The target is a bacterial thioredoxin, a small protein of the family that carries out thiol-disulfide exchange.

Target sequence: MNVIELTNRTFSKIVAQNALVVVDFWAEWCEPCKSFAKVIEQLAPKYSDVVFGSVDIDREQDLATDFAIRSVPTILILKQQVVVYADSGALTESVLTELIDQAKALDISKLTP

Starting nanobody (VHH): EVQLVESGGGLVQPGGSLRLSCTASGMIDNPNTMGWYRQAPGNQRELAATISSDGDTNYADSVKGRFTISRDKNTVYLQMNSLKPEDTAVYYCHLLRYITGSIIEFYWGQGTQVTVSS

Backbone model:
């Protein structure tokens, strides 16, 4: 259902307030980004406990810089404010599902200092 | 490291002309698209013109007939004629490089100011 738009102003708060956040970095000139956005829209209703966010890299240039985004589409998965997955490229629904399920099972206390 | 080096901006009277240039330095093989975007104060960055490696051009409606984009390998030029106050903006060079697997690398220049004022 809802993929929320993340901005320079809202990103940190959303990540702090939600245990699991999936972020899609995209741009208007990026055709593969449009196909991937549909995958995310189909998947989001299946995860009421996951926030799906989108970042327009042309509007949110500071966010793109902060995460060193040099290519699109780029996916981040953050659990408890820790980036647990980062890669470029559109994913299939099945791969994204598997990554989200793995992130849900991950015990962050064993990974972070 | 890829860097986009822009030049050619400045102050010009209405009806005047400027020529922007942008050179991509570094190791870039076959950039698919180069072009120019612009951002006026208080506005979002918007397309002005693009040109593909095959020479296909695309122009915003607001600049058609007045701007001409051209390209020599890794250097892109924007000839801006019949300039209007509405053309006042920072002009950013933009480069796209398509990667296998539907991944698009992108690069922006630092921007060059164009001011059209009497």
């Amino acid at each position: 259902m809802n993929v929320i738009e993340l901005t320079n102003r809202t990103f940190s708060k959303i990540v702090a307030q939600n245990a699991l956040v999936v972020v899609d970095f995209w741009a208007e000139w990026c055709e593969p980004c449009k196909s991937f956005a549909k995958v995310i829209e189909q998947l989001a209703p299946k995860y009421s406990d996951v926030v799906f966010g989108s970042v327009d890299i042309d509007r949110e240039q500071d966010l793109a810089t902060d995460f060193a985004i040099r290519s699109v589409p780029t996916i981040l998965i953050l659990k408890q404010q820790v980036v647990v997955y980062a890669d470029s490229g559109a994913l299939t629904e099945s791969v994204l599902t598997e990554l989200i399920d793995q992130a849900k099972a991950l015990d962050i206390s064993k990974l972070t200092p | 490291e890829v860097q986009l080096v822009e030049s050619g901006g400045g102050l010009v009277q209405p009806g005047g002309s400027l020529r922007l240039s942008c050179t991509a330095s570094g190791m870039i093989d076959n950039p698919n698209t180069m072009g120019w975007y612009r951002q006026a104060p208080g506005n979002q960055r918007e397309l002005a013109a693009t040109i593909s490696s095959d020479g296909d051009t695309n122009y915003a409606d607001s600049v058609k007939g007045r701007f001409t984009i051209s390209r020599d390998k890794n250097t892109v030029y924007l000839q801006m004629n019949s300039l209007k106050p509405e053309d006042t903006a920072v002009y950013y060079c933009h480069l796209l490089r398509y990667i296998t697997g539907s991944i698009i690398e992108f690069y922006w220049g630092q921007g060059t100011q164009v001011t059209v004022s009497s």

The site consists mostly of loops. Target W29, C30 and P32 form a largely nonpolar patch beside the segment from I69 to V72, which includes the positively charged R70. The binder meets this surface mainly through CDR3, while its framework reaches target R59 and Q61. Numbering runs sequentially along each chain and follows no antibody scheme.

All structures and binding changes here are computed predictions, not measurements. Each design is made from the template, meaning the best design so far.

## Design 1: F106Y

Judged against the template, F106Y confers essentially no change in predicted binding. In CDR3, F106 lies against target W29, I57 and I69 through V72, and forms a backbone hydrogen bond with R70. Tyrosine keeps most of this and adds a hydrogen bond to the I69 backbone, but loses V72, while binder Q44 leaves target R59. The gain and losses may cancel, and F106 stays.

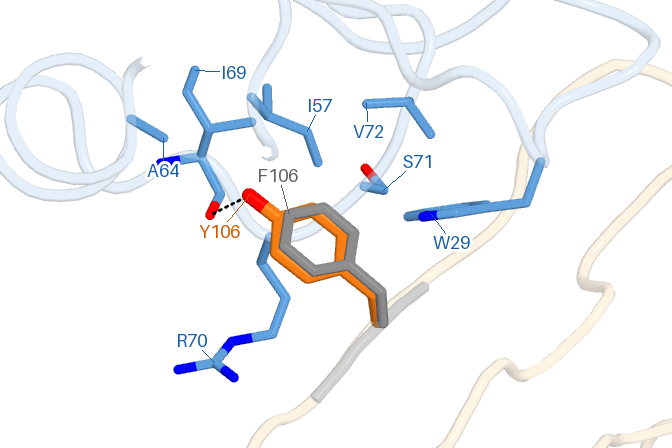
F106Y, with the old side chain gray, the new one orange, and target residues including W29, I57 and I69 to V72 blue. In every panel, a dashed line is a polar contact in that particular model; the text counts only contacts that most of the models share.

## Design 2: Y107L

Predicted affinity following Y107L turns out lower. The CDR3 tyrosine rests against target R70, whereas the leucine variant cannot be placed reliably on the target. A purely aliphatic side chain is plausibly a poor partner for arginine's charged tip. The template is unchanged.

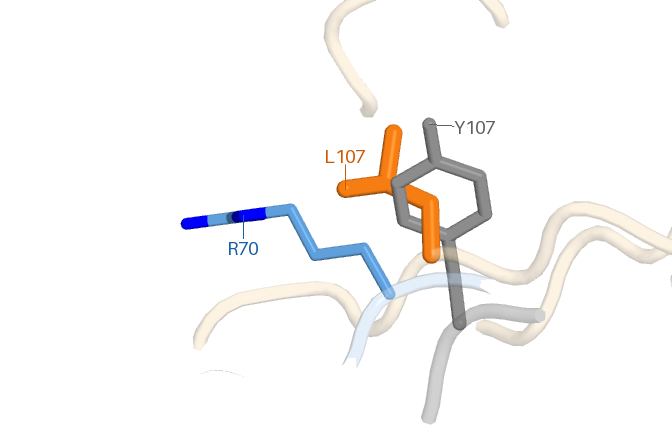
Y107L beside target R70.

## Design 3: F106H

If F106H is applied to the binder, binding is expected to go down. The variant has no dependable bound model, so its contacts are unknown. Histidine is smaller and more polar than phenylalanine and probably suits the nonpolar surface of target W29, I57 and V72 less well. F106 is retained.

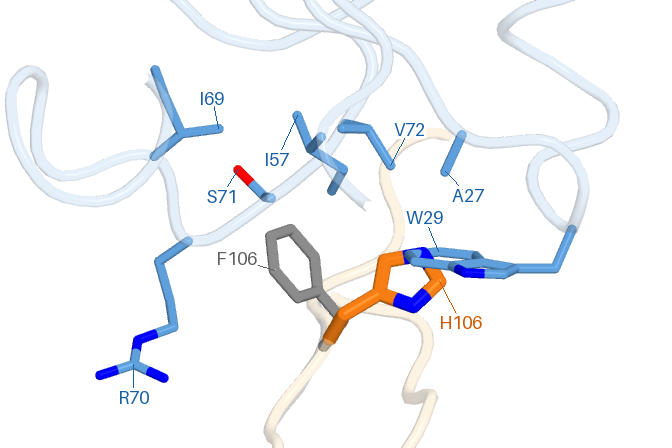
F106H laid onto the earlier design's pose, with target W29, I57 and I69 to V72.

## Design 4: I103T

Compared with the template, I103T leaves modelled binding about the same. The CDR3 isoleucine sits against target S88 and G89, while threonine only grazes these and P32, S71 and V72. Next door, binder S102 gains packing and a backbone hydrogen bond with target A90, which may make up for the looser fit. The mutation is not kept.

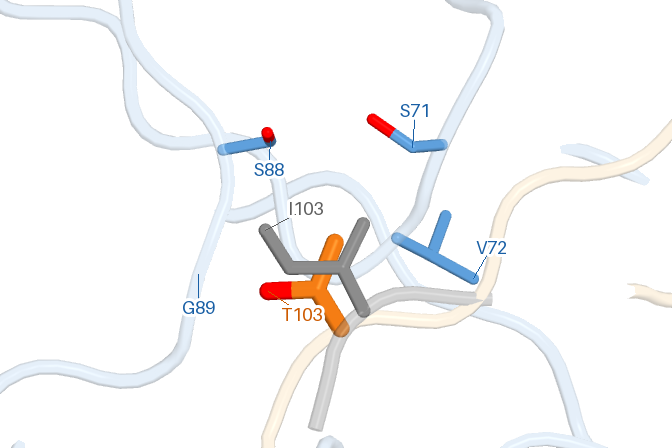
I103T near target S71, V72, S88 and G89.

## Design 5: I104V

Computed affinity following I104V turns out higher. Valine is one carbon shorter, yet it preserves this CDR3 position's packing against target W29, C30 and P32 and its backbone hydrogen bond with V72. Binder S102 also gains a backbone hydrogen bond with target A90.

The smaller side chain may let the loop settle more comfortably. The new bond is unlikely to be the whole explanation, since it also appears with I103T. I104V joins the template.

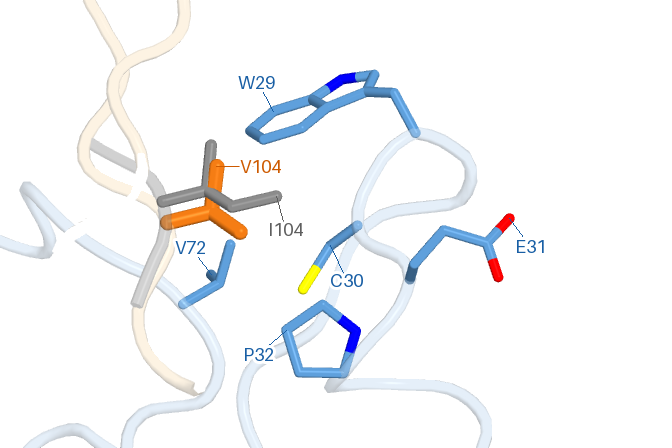
I104V with target W29 to P32 and V72.

## Design 6: Y107D

If Y107D is applied, binding is predicted to stay flat. In this template Y107 only brushes target R70, and aspartate does the same, although binder E1 now leans on that arginine. The negative charge should suit R70, but the short side chain may not reach far enough to pair with it. Y107 remains.

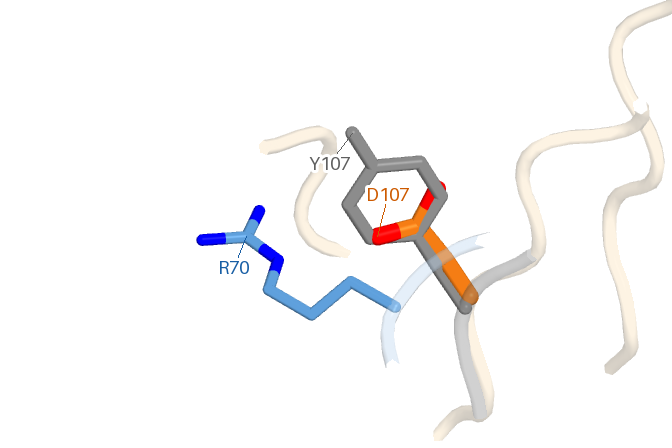
Y107D beside target R70.

## Design 7: G101D

Judged against the template, G101D confers improved predicted binding. Both glycine and aspartate make only glancing contact with target P32 from this CDR3 position, so the contacts do not explain the gain. Aspartate might restrain the loop or suit a solvent-facing spot. G101D is carried forward alongside I104V.

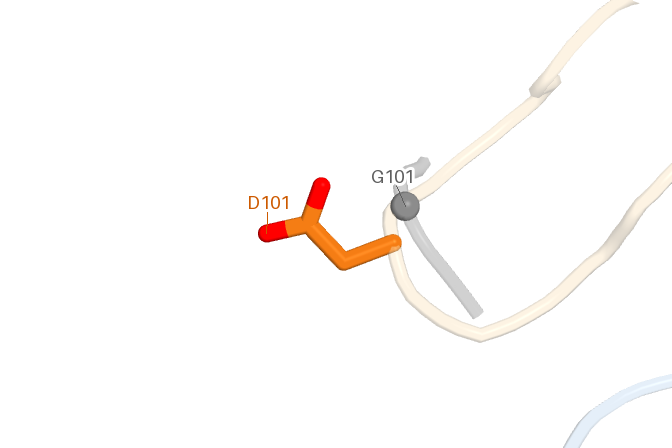
G101D, with no target residue close enough to be drawn.

## Design 8: D101W

Modelled affinity following D101W turns out far lower. Tryptophan, like aspartate, scarcely reaches target P32, and no contact change accounts for the drop. A large hydrophobic ring with little to bury itself against may disturb the loop. D101 stays.

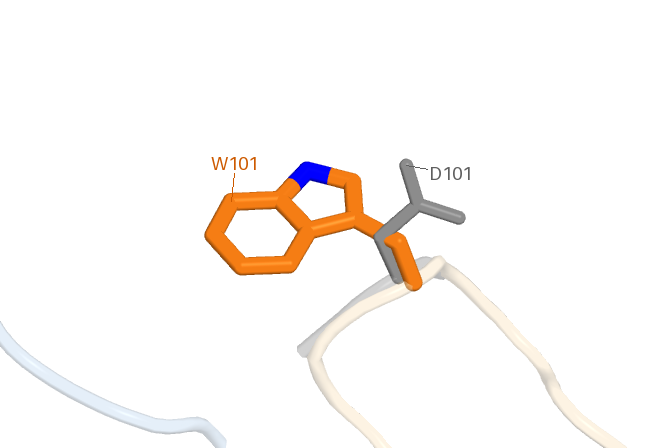
D101W, with no target residue near enough to show.

## Design 9: F106L

If F106L is applied, binding is expected to fall sharply. Phenylalanine spans target W29, I57 and I69 through V72, but the leucine variant yields no trustworthy bound arrangement. Hydrophobicity alone seems insufficient here, and the site probably needs a broad, flat ring. The mutation is dropped.

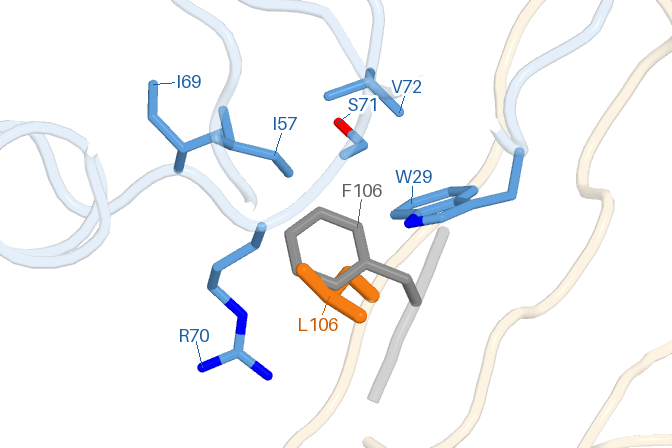
F106L with target W29, I57 and I69 to V72.

## Design 10: L96Y

Relative to the template, L96Y confers no appreciable change in computed binding. Either side chain at this early CDR3 position lies against target W29, and binder R45 picks up packing with target Q61. This edge of W29 appears to accept aliphatic and aromatic partners alike. The template keeps L96.

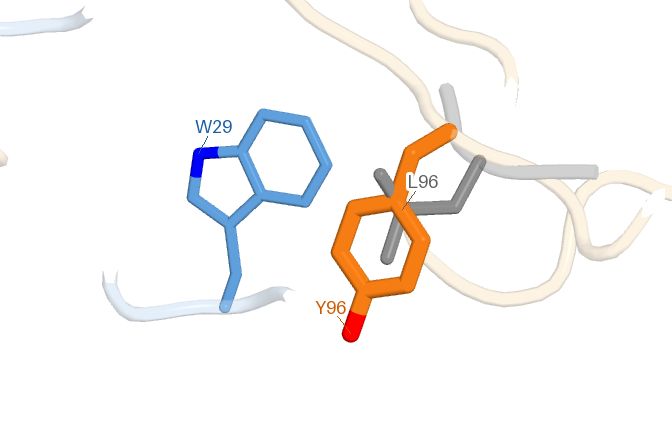
L96Y beside target W29.

## Design 11: I103L + F106Q

Predicted affinity following I103L + F106Q turns out far lower. In the template, I103 covers target S88 and G89 and F106 fills the space between W29 and the I69 to V72 segment, whereas the variant's placement is uncertain. Losing the ring is the likelier cause given the earlier results at 106, but neither mutation is tested alone. Both are discarded.

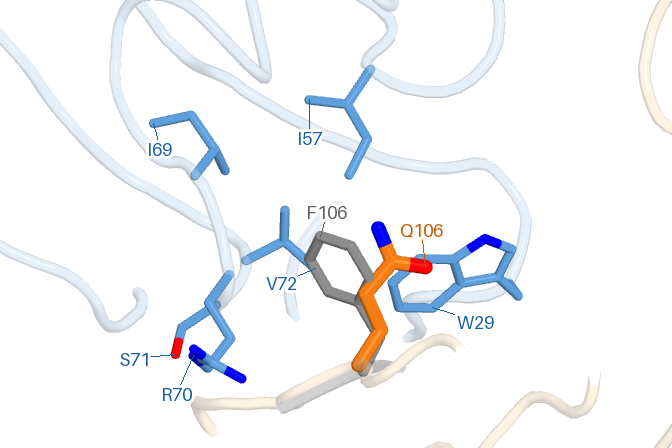
The F106Q mutation with target W29, I57 and I69 to V72.

## Design 12: S102W

If S102W is applied, modelled binding stays level. Serine and tryptophan both contact target A90 and form the same backbone hydrogen bond with it. This CDR3 position seems to work through its main chain, which would explain why so much added bulk matters so little. S102 remains.

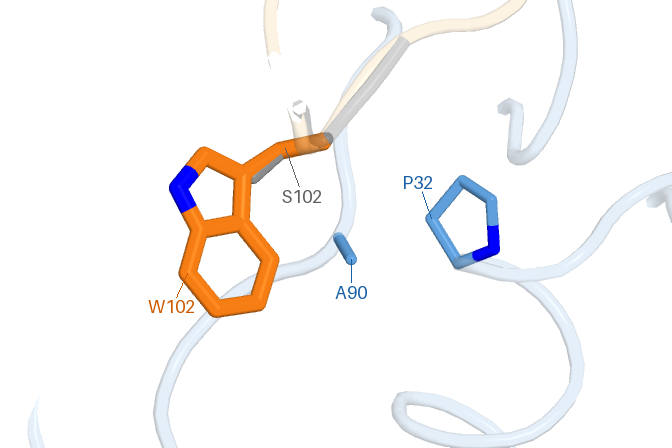
S102W near target P32 and A90.

## Design 13: V104W

Judged against the template, V104W confers diminished predicted binding. Tryptophan keeps valine's contacts with target W29, C30, P32 and V72 and extends to E31. Elsewhere, binder E105 meets target R70, but binder Y98 loses its packing against P32. The large ring may crowd the loop even as it touches more of the target. V104 is retained.

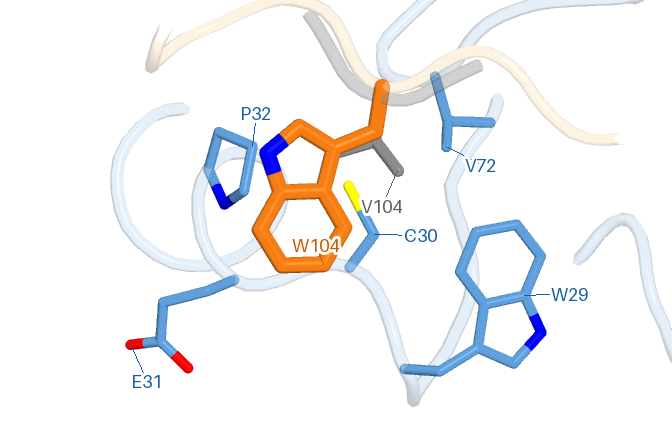
V104W with target W29 to P32 and V72.

## Design 14: D101F

Computed affinity following D101F turns out lower. Contact with target P32 is marginal before and after, again offering no explanation. Together with D101W, the result suggests that this position prefers a small polar or charged residue to an aromatic one. The template keeps D101.

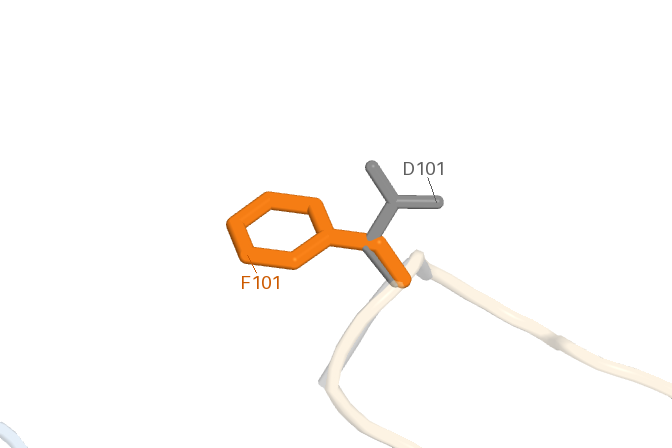
D101F, with no target residue within drawing range.

## Design 15: H94V + V104T

If H94V + V104T is applied, binding is predicted to go down. H94, at the base of CDR3, rests against target W29, while valine there finds no stable contact. T104 keeps W29 and the backbone bond with V72 but loses C30 and P32, perhaps because its hydroxyl suits that nonpolar patch poorly.

Binder Y98 also leaves P32, and new contacts from binder E105 and the F106 backbone to target R70 do not appear to compensate. Either mutation could be responsible, and neither is kept.

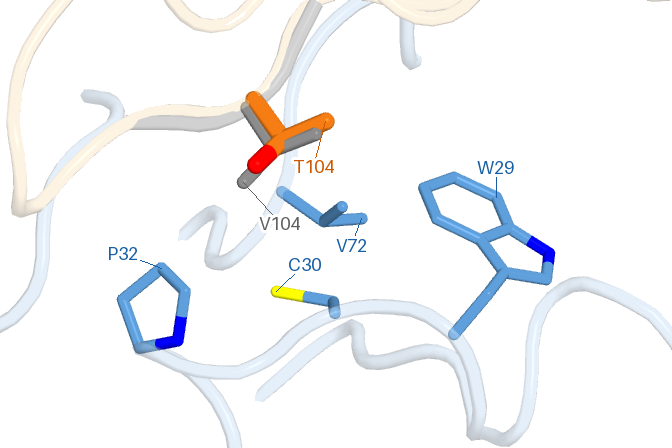
The V104T mutation with target W29, C30, P32 and V72.

## Design 16: L96Y + Y107E

Against the template, L96Y + Y107E confers improved predicted binding. Y96 lies against target W29 as leucine does. Y107 has no persistent target contact in this template, whereas E107 forms a salt bridge with target R70. Binder R45 also gains a hydrogen bond to target Q61.

Because L96Y alone is neutral on the same template, the gain probably comes from Y107E, by itself or together with Y96. Glutamate's extra methylene may supply the reach that aspartate lacks. Both mutations are kept.

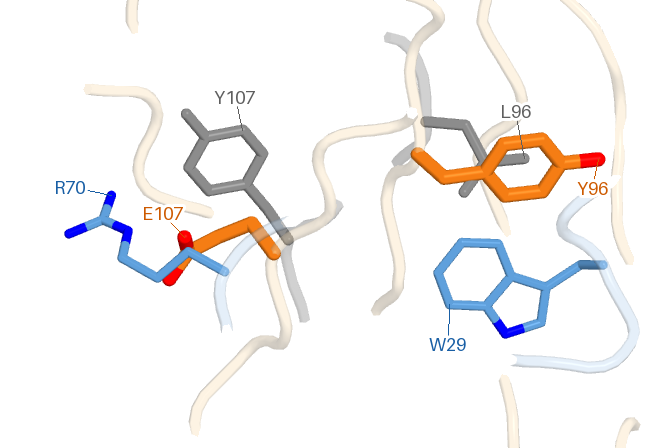
L96Y + Y107E with target W29 and R70.

## The resulting binder

The best design overall carries L96Y + G101D + I104V + Y107E. It is predicted to bind far better than the starting nanobody, and its interface is modelled with confidence.

Final sequence: EVQLVESGGGLVQPGGSLRLSCTASGMIDNPNTMGWYRQAPGNQRELAATISSDGDTNYADSVKGRFTISRDKNTVYLQMNSLKPEDTAVYYCHLYRYITDSIVEFEWGQGTQVTVSS

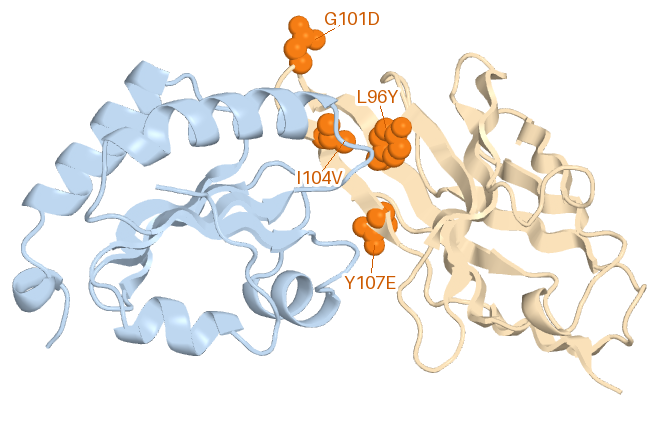
The whole final complex, with the target pale blue, the binder pale orange and side chains that differ from the start as orange spheres.

## What the target wants

The predictions favor a CDR3 held by backbone hydrogen bonds from binder positions 102, 104 and 106 to target A90, V72 and R70, respectively. Position 106 needs a six-membered aromatic ring, either phenylalanine or tyrosine. Position 104 does best with compact, nonpolar valine against target W29, C30 and P32, while binder H94 and Y96 add further cover for W29.

At the edges, they favor aspartate at 101 and, at 107, an acid long enough to pair with target R70, which binder E1 also engages. Positions 96, 102 and 103 tolerate the single mutations tried. The predictions argue against histidine or a nonaromatic residue at 106, tryptophan at 104, aromatics at 101, leucine at 107, and the H94V + V104T pair.